An aspartate that leads into a proline-rich loop sits at the heart of this site on the target, peptide methionine sulfoxide reductase MsrB. The binder is an antibody Fv whose light chain (LC) meets the aspartate while its heavy chain (HC) follows the loop.

Target sequence: MEKIQKSDEEWKKILTPEQYRITRKRGTEAPFTGKYNRHKEKGVYRCASCGLELFGSETKFDSGSGWPSFWAPVKPENIQTEIDNSLSMERIEARCPRCGAHLGHVFDDGPPPSGKRYCINSAALDFKKKESPRHSP

Starting Fv: VH: EVQLVQSGAEVKKPGSSVKVSCKASGYTFNSYSISWVRQAPGQGLEWMGEIILGFDIIYYAQKFQGRVTITADESTSTAYMELSSLRSEDTAVYYCARLKEGYGIELAYWGQGTLVTVSS VL: NFMLTQPHSVSESPGKTVTISCTRSSGSIGRSTVQWYQQRPGSAPTTVIYRNTNRPSGVPDRFSGSIDSSSNSASLTISGLKTEDEADYYCQSLDFKRQEDVFGGGTKLTVL

Modelled complex:
Amino acid sequence: MEKIQKSDEEWKKILTPEQYRITRKRGTEAPFTGKYNRHKEKGVYRCASCGLELFGSETKFDSGSGWPSFWAPVKPENIQTEIDNSLSMERIEARCPRCGAHLGHVFDDGPPPSGKRYCINSAALDFKKKESPRHSP
Amino acid sequence: EVQLVQSGAEVKKPGSSVKVSCKASGYTFNSYSISWVRQAPGQGLEWMGEIILGFDIIYYAQKFQGRVTITADESTSTAYMELSSLRSEDTAVYYCARLKEGYGIELAYWGQGTLVTVSS
Amino acid sequence: NFMLTQPHSVSESPGKTVTISCTRSSGSIGRSTVQWYQQRPGSAPTTVIYRNTNRPSGVPDRFSGSIDSSSNSASLTISGLKTEDEADYYCQSLDFKRQEDVFGGGTKLTVL
């Protein structure tokens, strides 16, 4: 996967202030406030910073946490994980592997099929309604 | 009741491949991942990989990357694990396993195991 | 990568209590939940503890699990030992970075 590197100033020009705060400064949106928290349309959730496909709508579930939750990414390699010690608890950060955007965290308390829960900030995602590159007339 | 029934024991020569099957019953096949775990004689358990069914999402243990292929056939409710370039140290019992109902990553249901013996 | 280290074997008399440790080599034990499996000879593993402390239905309450952050370990404690508890025991956690399940090396419990 080819990496994307941009200066901090370039990111500020491309991203909204909230997207920048979340994805480049590791902010967290308030629970129940994100536009994708209860979003249920079919499609793909892409990295808000670089457009990499991250999660399919078919893996989205209602966790009751107040943040968008997914039980798996579209591909294992499309999410990078890192250790996060920021809250006197060790958590596992989920990052975009292409541009390094902070997305949220991953836990092992999720539902089948995977048993995992990717807890993601809405501001880190850009939803694209289902496109059909395979069978579109 | 949930059951995972595996294919029978195999004897293989070094350098060949083996494909072990795991037929699932008693639940909706695509609702749970299938994991593969092996155990060499007198040794511990070793995770090999996992397939999330219906979405073509597959995880492989780094140790086996490039030698293991995990597949599934939804129409027969059967998962497969194929290990290539076999060596004597690949002699083991190979298990398939499924998660518990509800939340978490516990492997609650196991197949009976398939002994694969690699000898010259 | 991390390893989960267990004692190779433990032994104790019927009616007594044994504790089997599972020490994580790097990163906090609390990053993922710990499962414990029992395996009798010739059989597939069965769960005795999941998510650190929970028992599946049918597992006696003399089996208990715990986490100790200071020693970076999980423990399986079996009280009121019975001869039927003689088995191999494995701990397991998830390595999120590698997306792999990690098993401990296993502990042979002998009930004398």

All structures and binding effects described here come from computation, and none has been measured. Numbering runs sequentially along each chain, not by an antibody scheme. Binder residues are labelled HC or LC, and all others belong to the target.

At the start, LC S32, T33 and F96 gather around the aspartate, target D108. CDR-H1 and CDR-H3 line the loop from D108 to G115, and CDR-H2 covers target W71 and P76. Each round tests one edit against the parent sequence, the best design so far.

## Round 1: HC position 102

G to N at position 102 of the HC is predicted to be strongly deleterious. This CDR-H3 glycine only grazes target G110, P111 and P112, and the variant cannot be placed reliably on the target. The loop may need glycine's small size or backbone freedom, and the parent sequence keeps it.

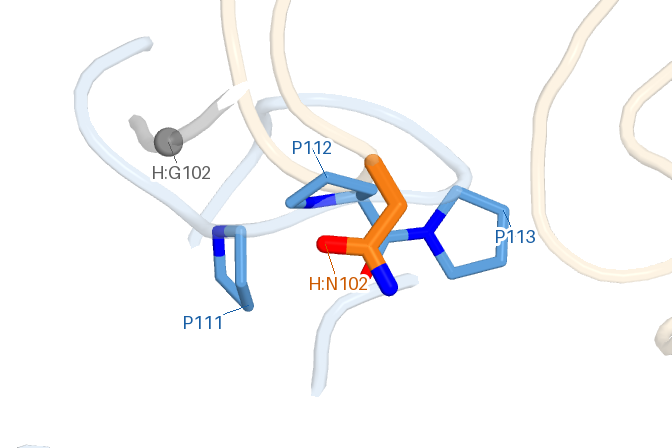
HC G to N at position 102 is overlaid on the parent pose, with the old residue in gray, the new one in orange and target P111, P112 and P113 in blue. Each close-up shows one of several predicted models, with close polar atoms joined by dashes; the text goes by what most predictions agree on, which may be fewer bonds.

## Round 2: HC position 33

S to F at position 33 of the HC is expected to reduce affinity sharply and is dropped. The CDR-H1 serine hydrogen-bonds to the backbone of target P113 through both its backbone and its hydroxyl. Phenylalanine lacks that hydroxyl and adds bulk, but with no dependable model of the complex, the cause stays uncertain.

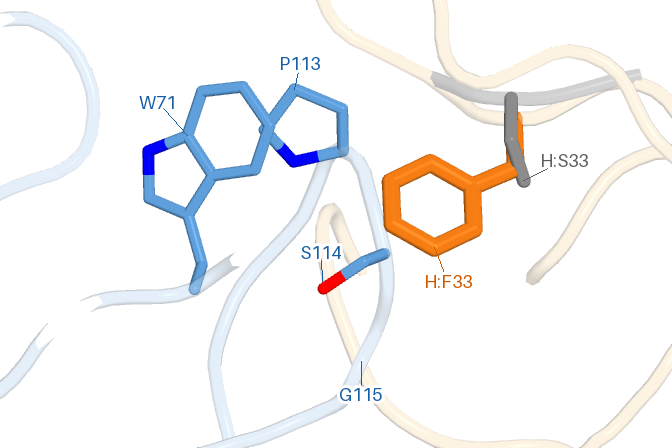
HC S to F at position 33 is overlaid on the parent pose near target W71, P113, S114 and G115.

## Round 3: HC position 58

I to M at position 58 of the HC is predicted to be neutral, so the parent sequence stands. Either residue at this CDR-H2 position merely brushes target P76, which probably leaves the interface little chance to distinguish between them.

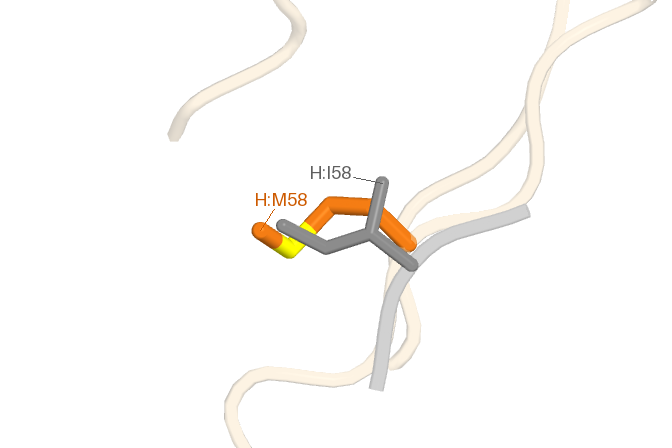
HC I to M at position 58 is shown with no target residue near enough to draw.

## Round 4: HC position 52

With I to Y at position 52 of the HC, the modelled interface deteriorates severely. The CDR-H2 isoleucine nestles against target W71, P113 and S114, whereas the variant yields no trustworthy binding geometry. A long, rigid ring may not fit this space, and isoleucine stays.

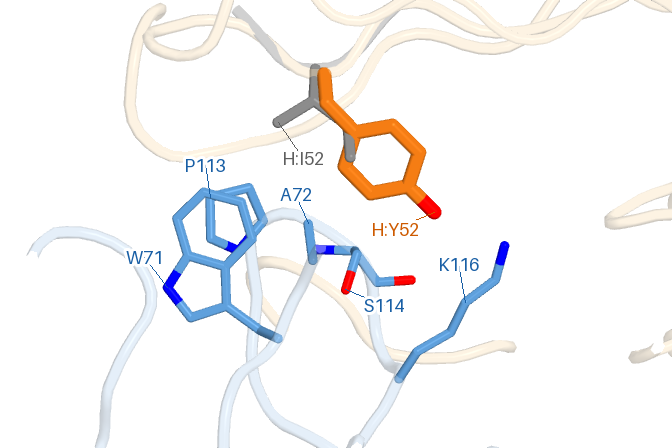
HC I to Y at position 52 is overlaid on the parent pose beside target W71, P113 and S114.

## Round 5: LC position 96

F to L at position 96 of the LC is predicted to boost binding greatly, and the variant becomes the parent sequence. In CDR-L3, leucine lies against the same target residues as phenylalanine: I92, V106, F107 and D108. A smaller, branched side chain may settle more comfortably on this largely hydrophobic patch.

The surroundings shift too. LC R31 gains a hydrogen bond to target N85, LC K97 meets I83, and LC Q99 leans on K116. Meanwhile, hydrogen bonds disappear between the LC 96 backbone and target T81 and between LC S32 and D108, suggesting that overall fit can outweigh individual bonds.

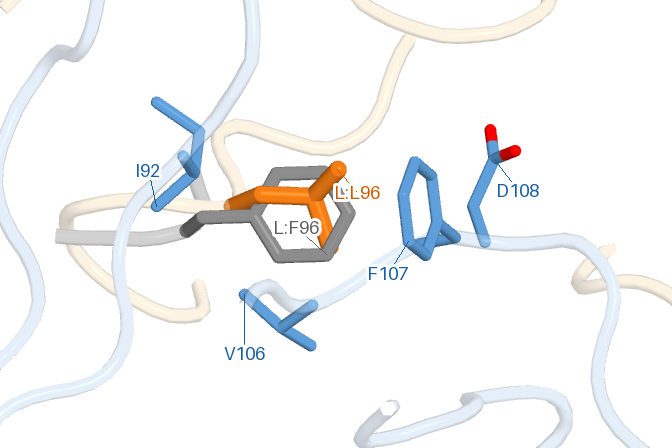
LC F to L at position 96 is shown against target I92, V106, F107 and D108.

## Round 6: HC position 59

Y to G at position 59 of the HC is expected to reduce affinity and is not kept. The CDR-H2 tyrosine rests on target P76, while glycine makes no lasting contact. Aromatic rings pair well with proline, so the missing ring is a plausible cause.

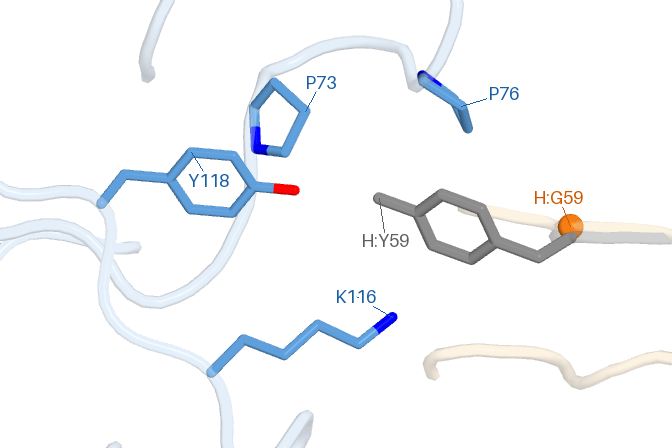
HC Y to G at position 59 is shown with target P73, P76, K116 and Y118.

## Round 7: HC position 102

G to F at position 102 of the HC is predicted to diminish binding drastically, and glycine remains. Its light touch on target G110 to P112 again gives way to a complex that cannot be modelled with confidence. Since polar and aromatic replacements fare alike, space or backbone shape seems a likelier constraint than polarity.

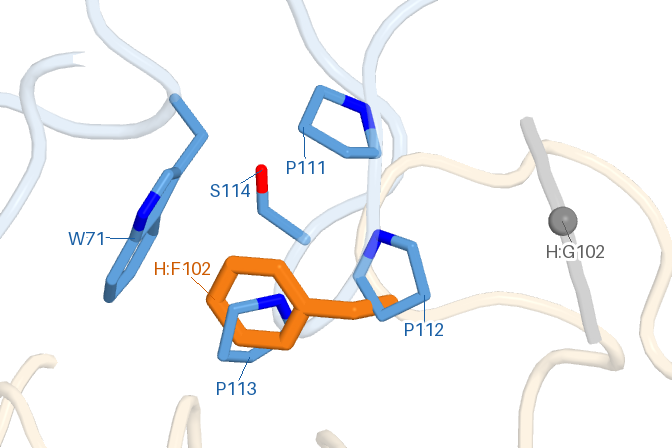
HC G to F at position 102 is overlaid on the parent pose near target W71 and P111 to S114.

## Round 8: LC position 97

The modelled interface improves with K to L at position 97 of the LC, and the edit is carried forward. The CDR-L3 lysine contacts target I83 and makes a backbone hydrogen bond to T81. Leucine keeps both and also packs against T81 and E82, so a branched nonpolar side chain appears to cover this strand better. Elsewhere, HC I52 gains contact with target S114, and LC R31 loses its bond to N85.

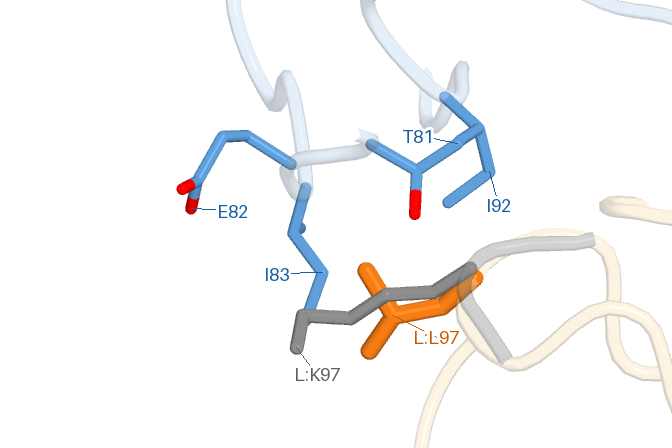
LC K to L at position 97 is shown alongside target T81, E82, I83 and I92.

## Round 9: HC position 59

Y to K at position 59 of the HC is predicted to be highly deleterious, so tyrosine is retained. Lysine still lies against target P76, and LC S32 even regains its hydrogen bond to D108, so the contacts do not explain the loss. Taken with the glycine variant, the result suggests that the ring itself matters.

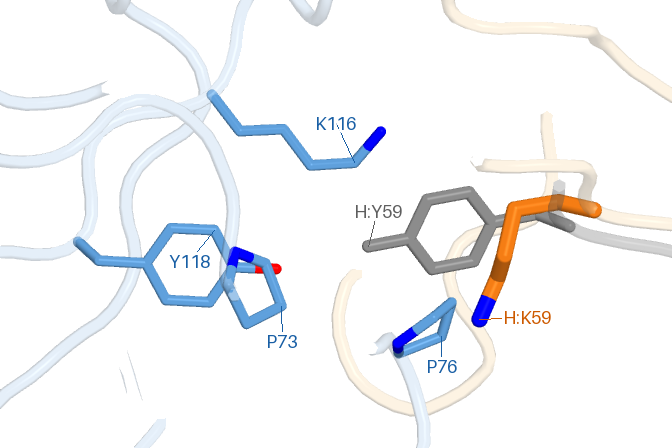
HC Y to K at position 59 is shown with target P73, P76, K116 and Y118.

## Round 10: LC position 31

R to N at position 31 of the LC leaves predicted affinity about the same and is not adopted. The CDR-L1 arginine forms a salt bridge with target E90 and touches I92. Asparagine gives up both but hydrogen-bonds to E90 and stays packed against it. LC S32 also bonds to D108, while HC I52 loses S114. These exchanges may roughly cancel.

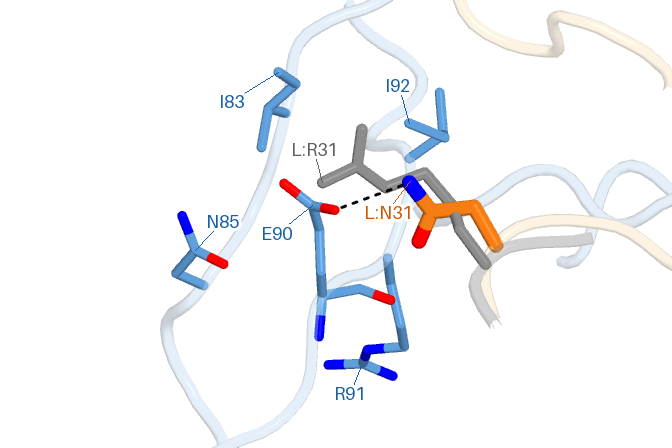
LC R to N at position 31 is shown near target I83, N85, E90 and I92.

## Round 11: HC position 105

I to R at position 105 of the HC is expected to enhance affinity, and it enters the parent sequence. The CDR-H3 isoleucine sits against target D108 and G115. Arginine keeps the G115 contact and donates a hydrogen bond to the backbone of S114, while LC L94 takes up packing against D108. The new interactions apparently outweigh the cost of a positive charge close to target K116.

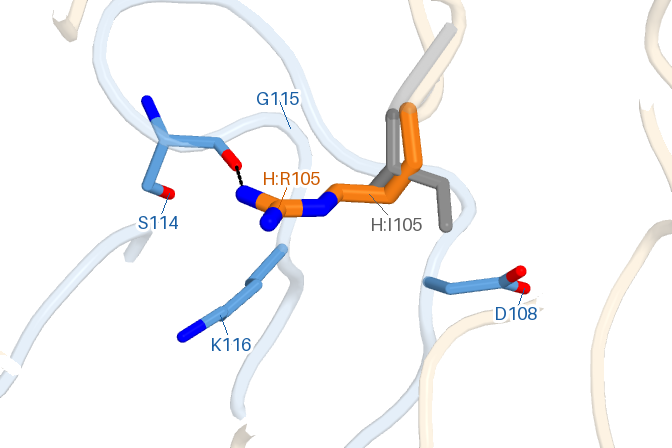
HC I to R at position 105 is shown with target D108, S114, G115 and K116.

## Round 12: HC position 105

After R to N at position 105 of the HC, the modelled interface deteriorates steeply, so arginine stays. Asparagine only skims target D108 and S114, losing the hydrogen bond and the G115 contact, and LC L94 parts from D108. Polarity alone seems insufficient: both isoleucine and arginine reach G115, and asparagine does not.

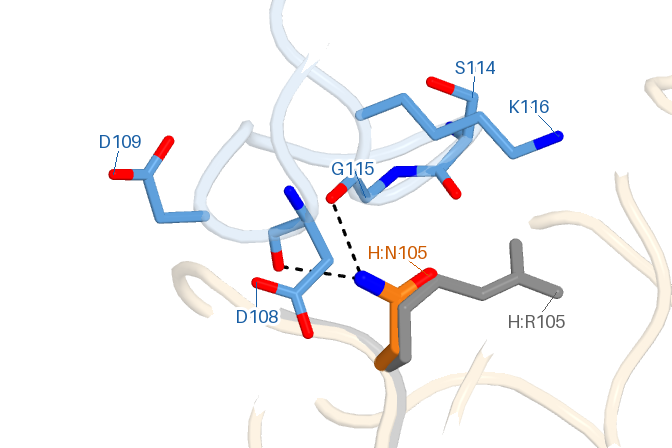
HC R to N at position 105 is shown with target D108, D109 and S114 to K116.

## Round 13: LC position 33

T to S at position 33 of the LC is predicted to be neutral, and the parent sequence is unchanged. Serine preserves both the backbone and side-chain hydrogen bonds from CDR-L1 to target D108, losing only the packing. Threonine's methyl group therefore seems to add little.

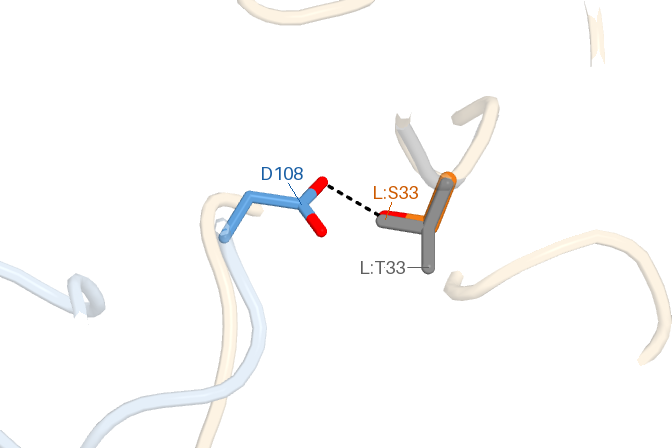
LC T to S at position 33 is shown beside target D108.

## Round 14: LC position 99

Q to D at position 99 of the LC is predicted to diminish binding and is set aside. The CDR-L3 glutamine hydrogen-bonds to target K116 and Y118 and lies along K116. Aspartate trades these for a salt bridge to K116, and HC R105 is no longer close to that lysine. The charges look better matched, but glutamine's reach and packing appear to be worth more.

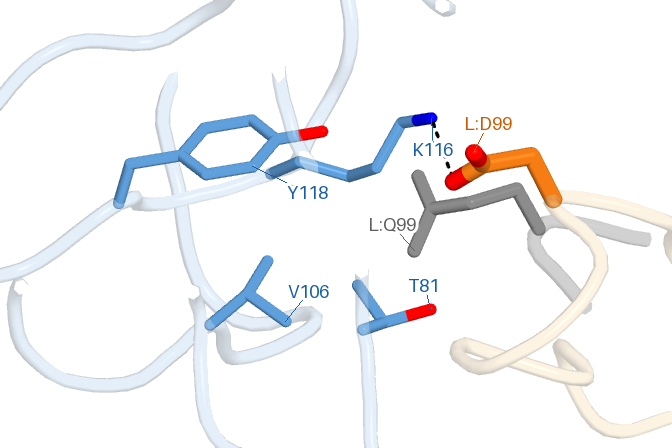
LC Q to D at position 99 is shown with target T81, V106, K116 and Y118.

## Round 15: LC position 97

L to G at position 97 of the LC is expected to reduce affinity, so leucine is kept. The backbone hydrogen bond to target T81 survives, but the packing along T81, E82 and I83 vanishes. This supports the idea that leucine contributes by covering the strand.

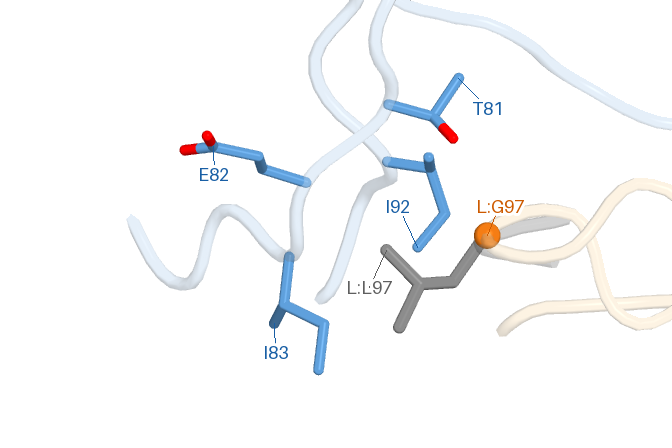
LC L to G at position 97 is shown alongside target T81, E82, I83 and I92.

## Round 16: HC position 33

S to F at position 33 of the HC, made on the current parent sequence, is predicted to be neutral and is not adopted. Phenylalanine loses the hydroxyl's bond to target P113, keeps the backbone bond and rests on P113 and S114. HC E50 gains a salt bridge with K116, while HC I52 loses W71 and S114.

The same edit carries a large predicted penalty in round 2. Its effect may depend on the surrounding sequence, although no single intervening edit can be credited.

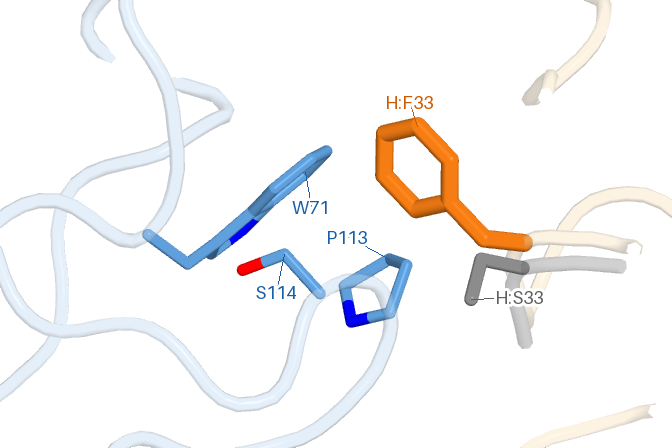
HC S to F at position 33 is shown against target W71, P113 and S114.

## What the predictions favor

The best design overall is the variant from round 11: VH: EVQLVQSGAEVKKPGSSVKVSCKASGYTFNSYSISWVRQAPGQGLEWMGEIILGFDIIYYAQKFQGRVTITADESTSTAYMELSSLRSEDTAVYYCARLKEGYGRELAYWGQGTLVTVSS VL: NFMLTQPHSVSESPGKTVTISCTRSSGSIGRSTVQWYQQRPGSAPTTVIYRNTNRPSGVPDRFSGSIDSSSNSASLTISGLKTEDEADYYCQSLDLLRQEDVFGGGTKLTVL

It combines F to L at position 96 and K to L at position 97 of the LC with I to R at position 105 of the HC. Its interface is modelled with confidence, and it is predicted to bind far better than the starting Fv.

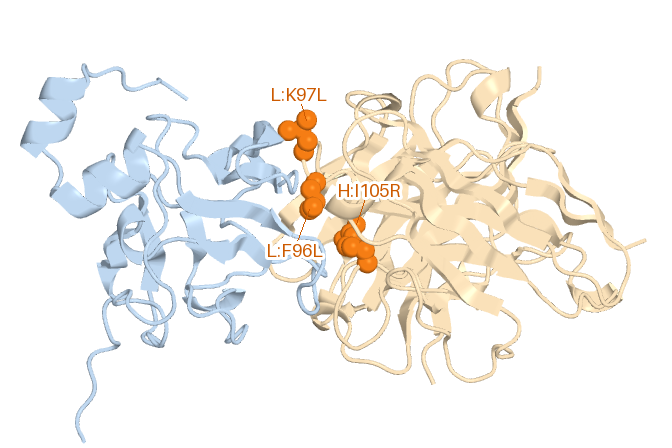
The whole final complex is shown with the target in pale blue, the binder in pale orange and the side chains that differ from the start as orange spheres.

On the LC, the predictions favor medium-sized aliphatic side chains against the target's strands: leucine at 96 for I92, V106 and F107, and leucine at 97 for T81 to I83. They prefer glutamine to aspartate at LC 99, where it links K116 and Y118. Either threonine or serine at LC 33 can bond to D108, and either arginine or asparagine at LC 31 can engage E90.

On the HC, they favor a long hydrogen-bond donor at 105 that reaches the backbone of S114, isoleucine at 52 beside W71, and tyrosine at 59 over P76. HC Y32, S33, Y103 and G104 line the proline-rich loop, although only position 33 among these is tested, and phenylalanine offers no gain there.

The predictions argue against adding a side chain at HC 102, placing a large ring at HC 52, removing the ring at HC 59, using a short polar residue at HC 105 or stripping the side chain from LC 97. Across this site, close fit appears to count for more than pairing charges.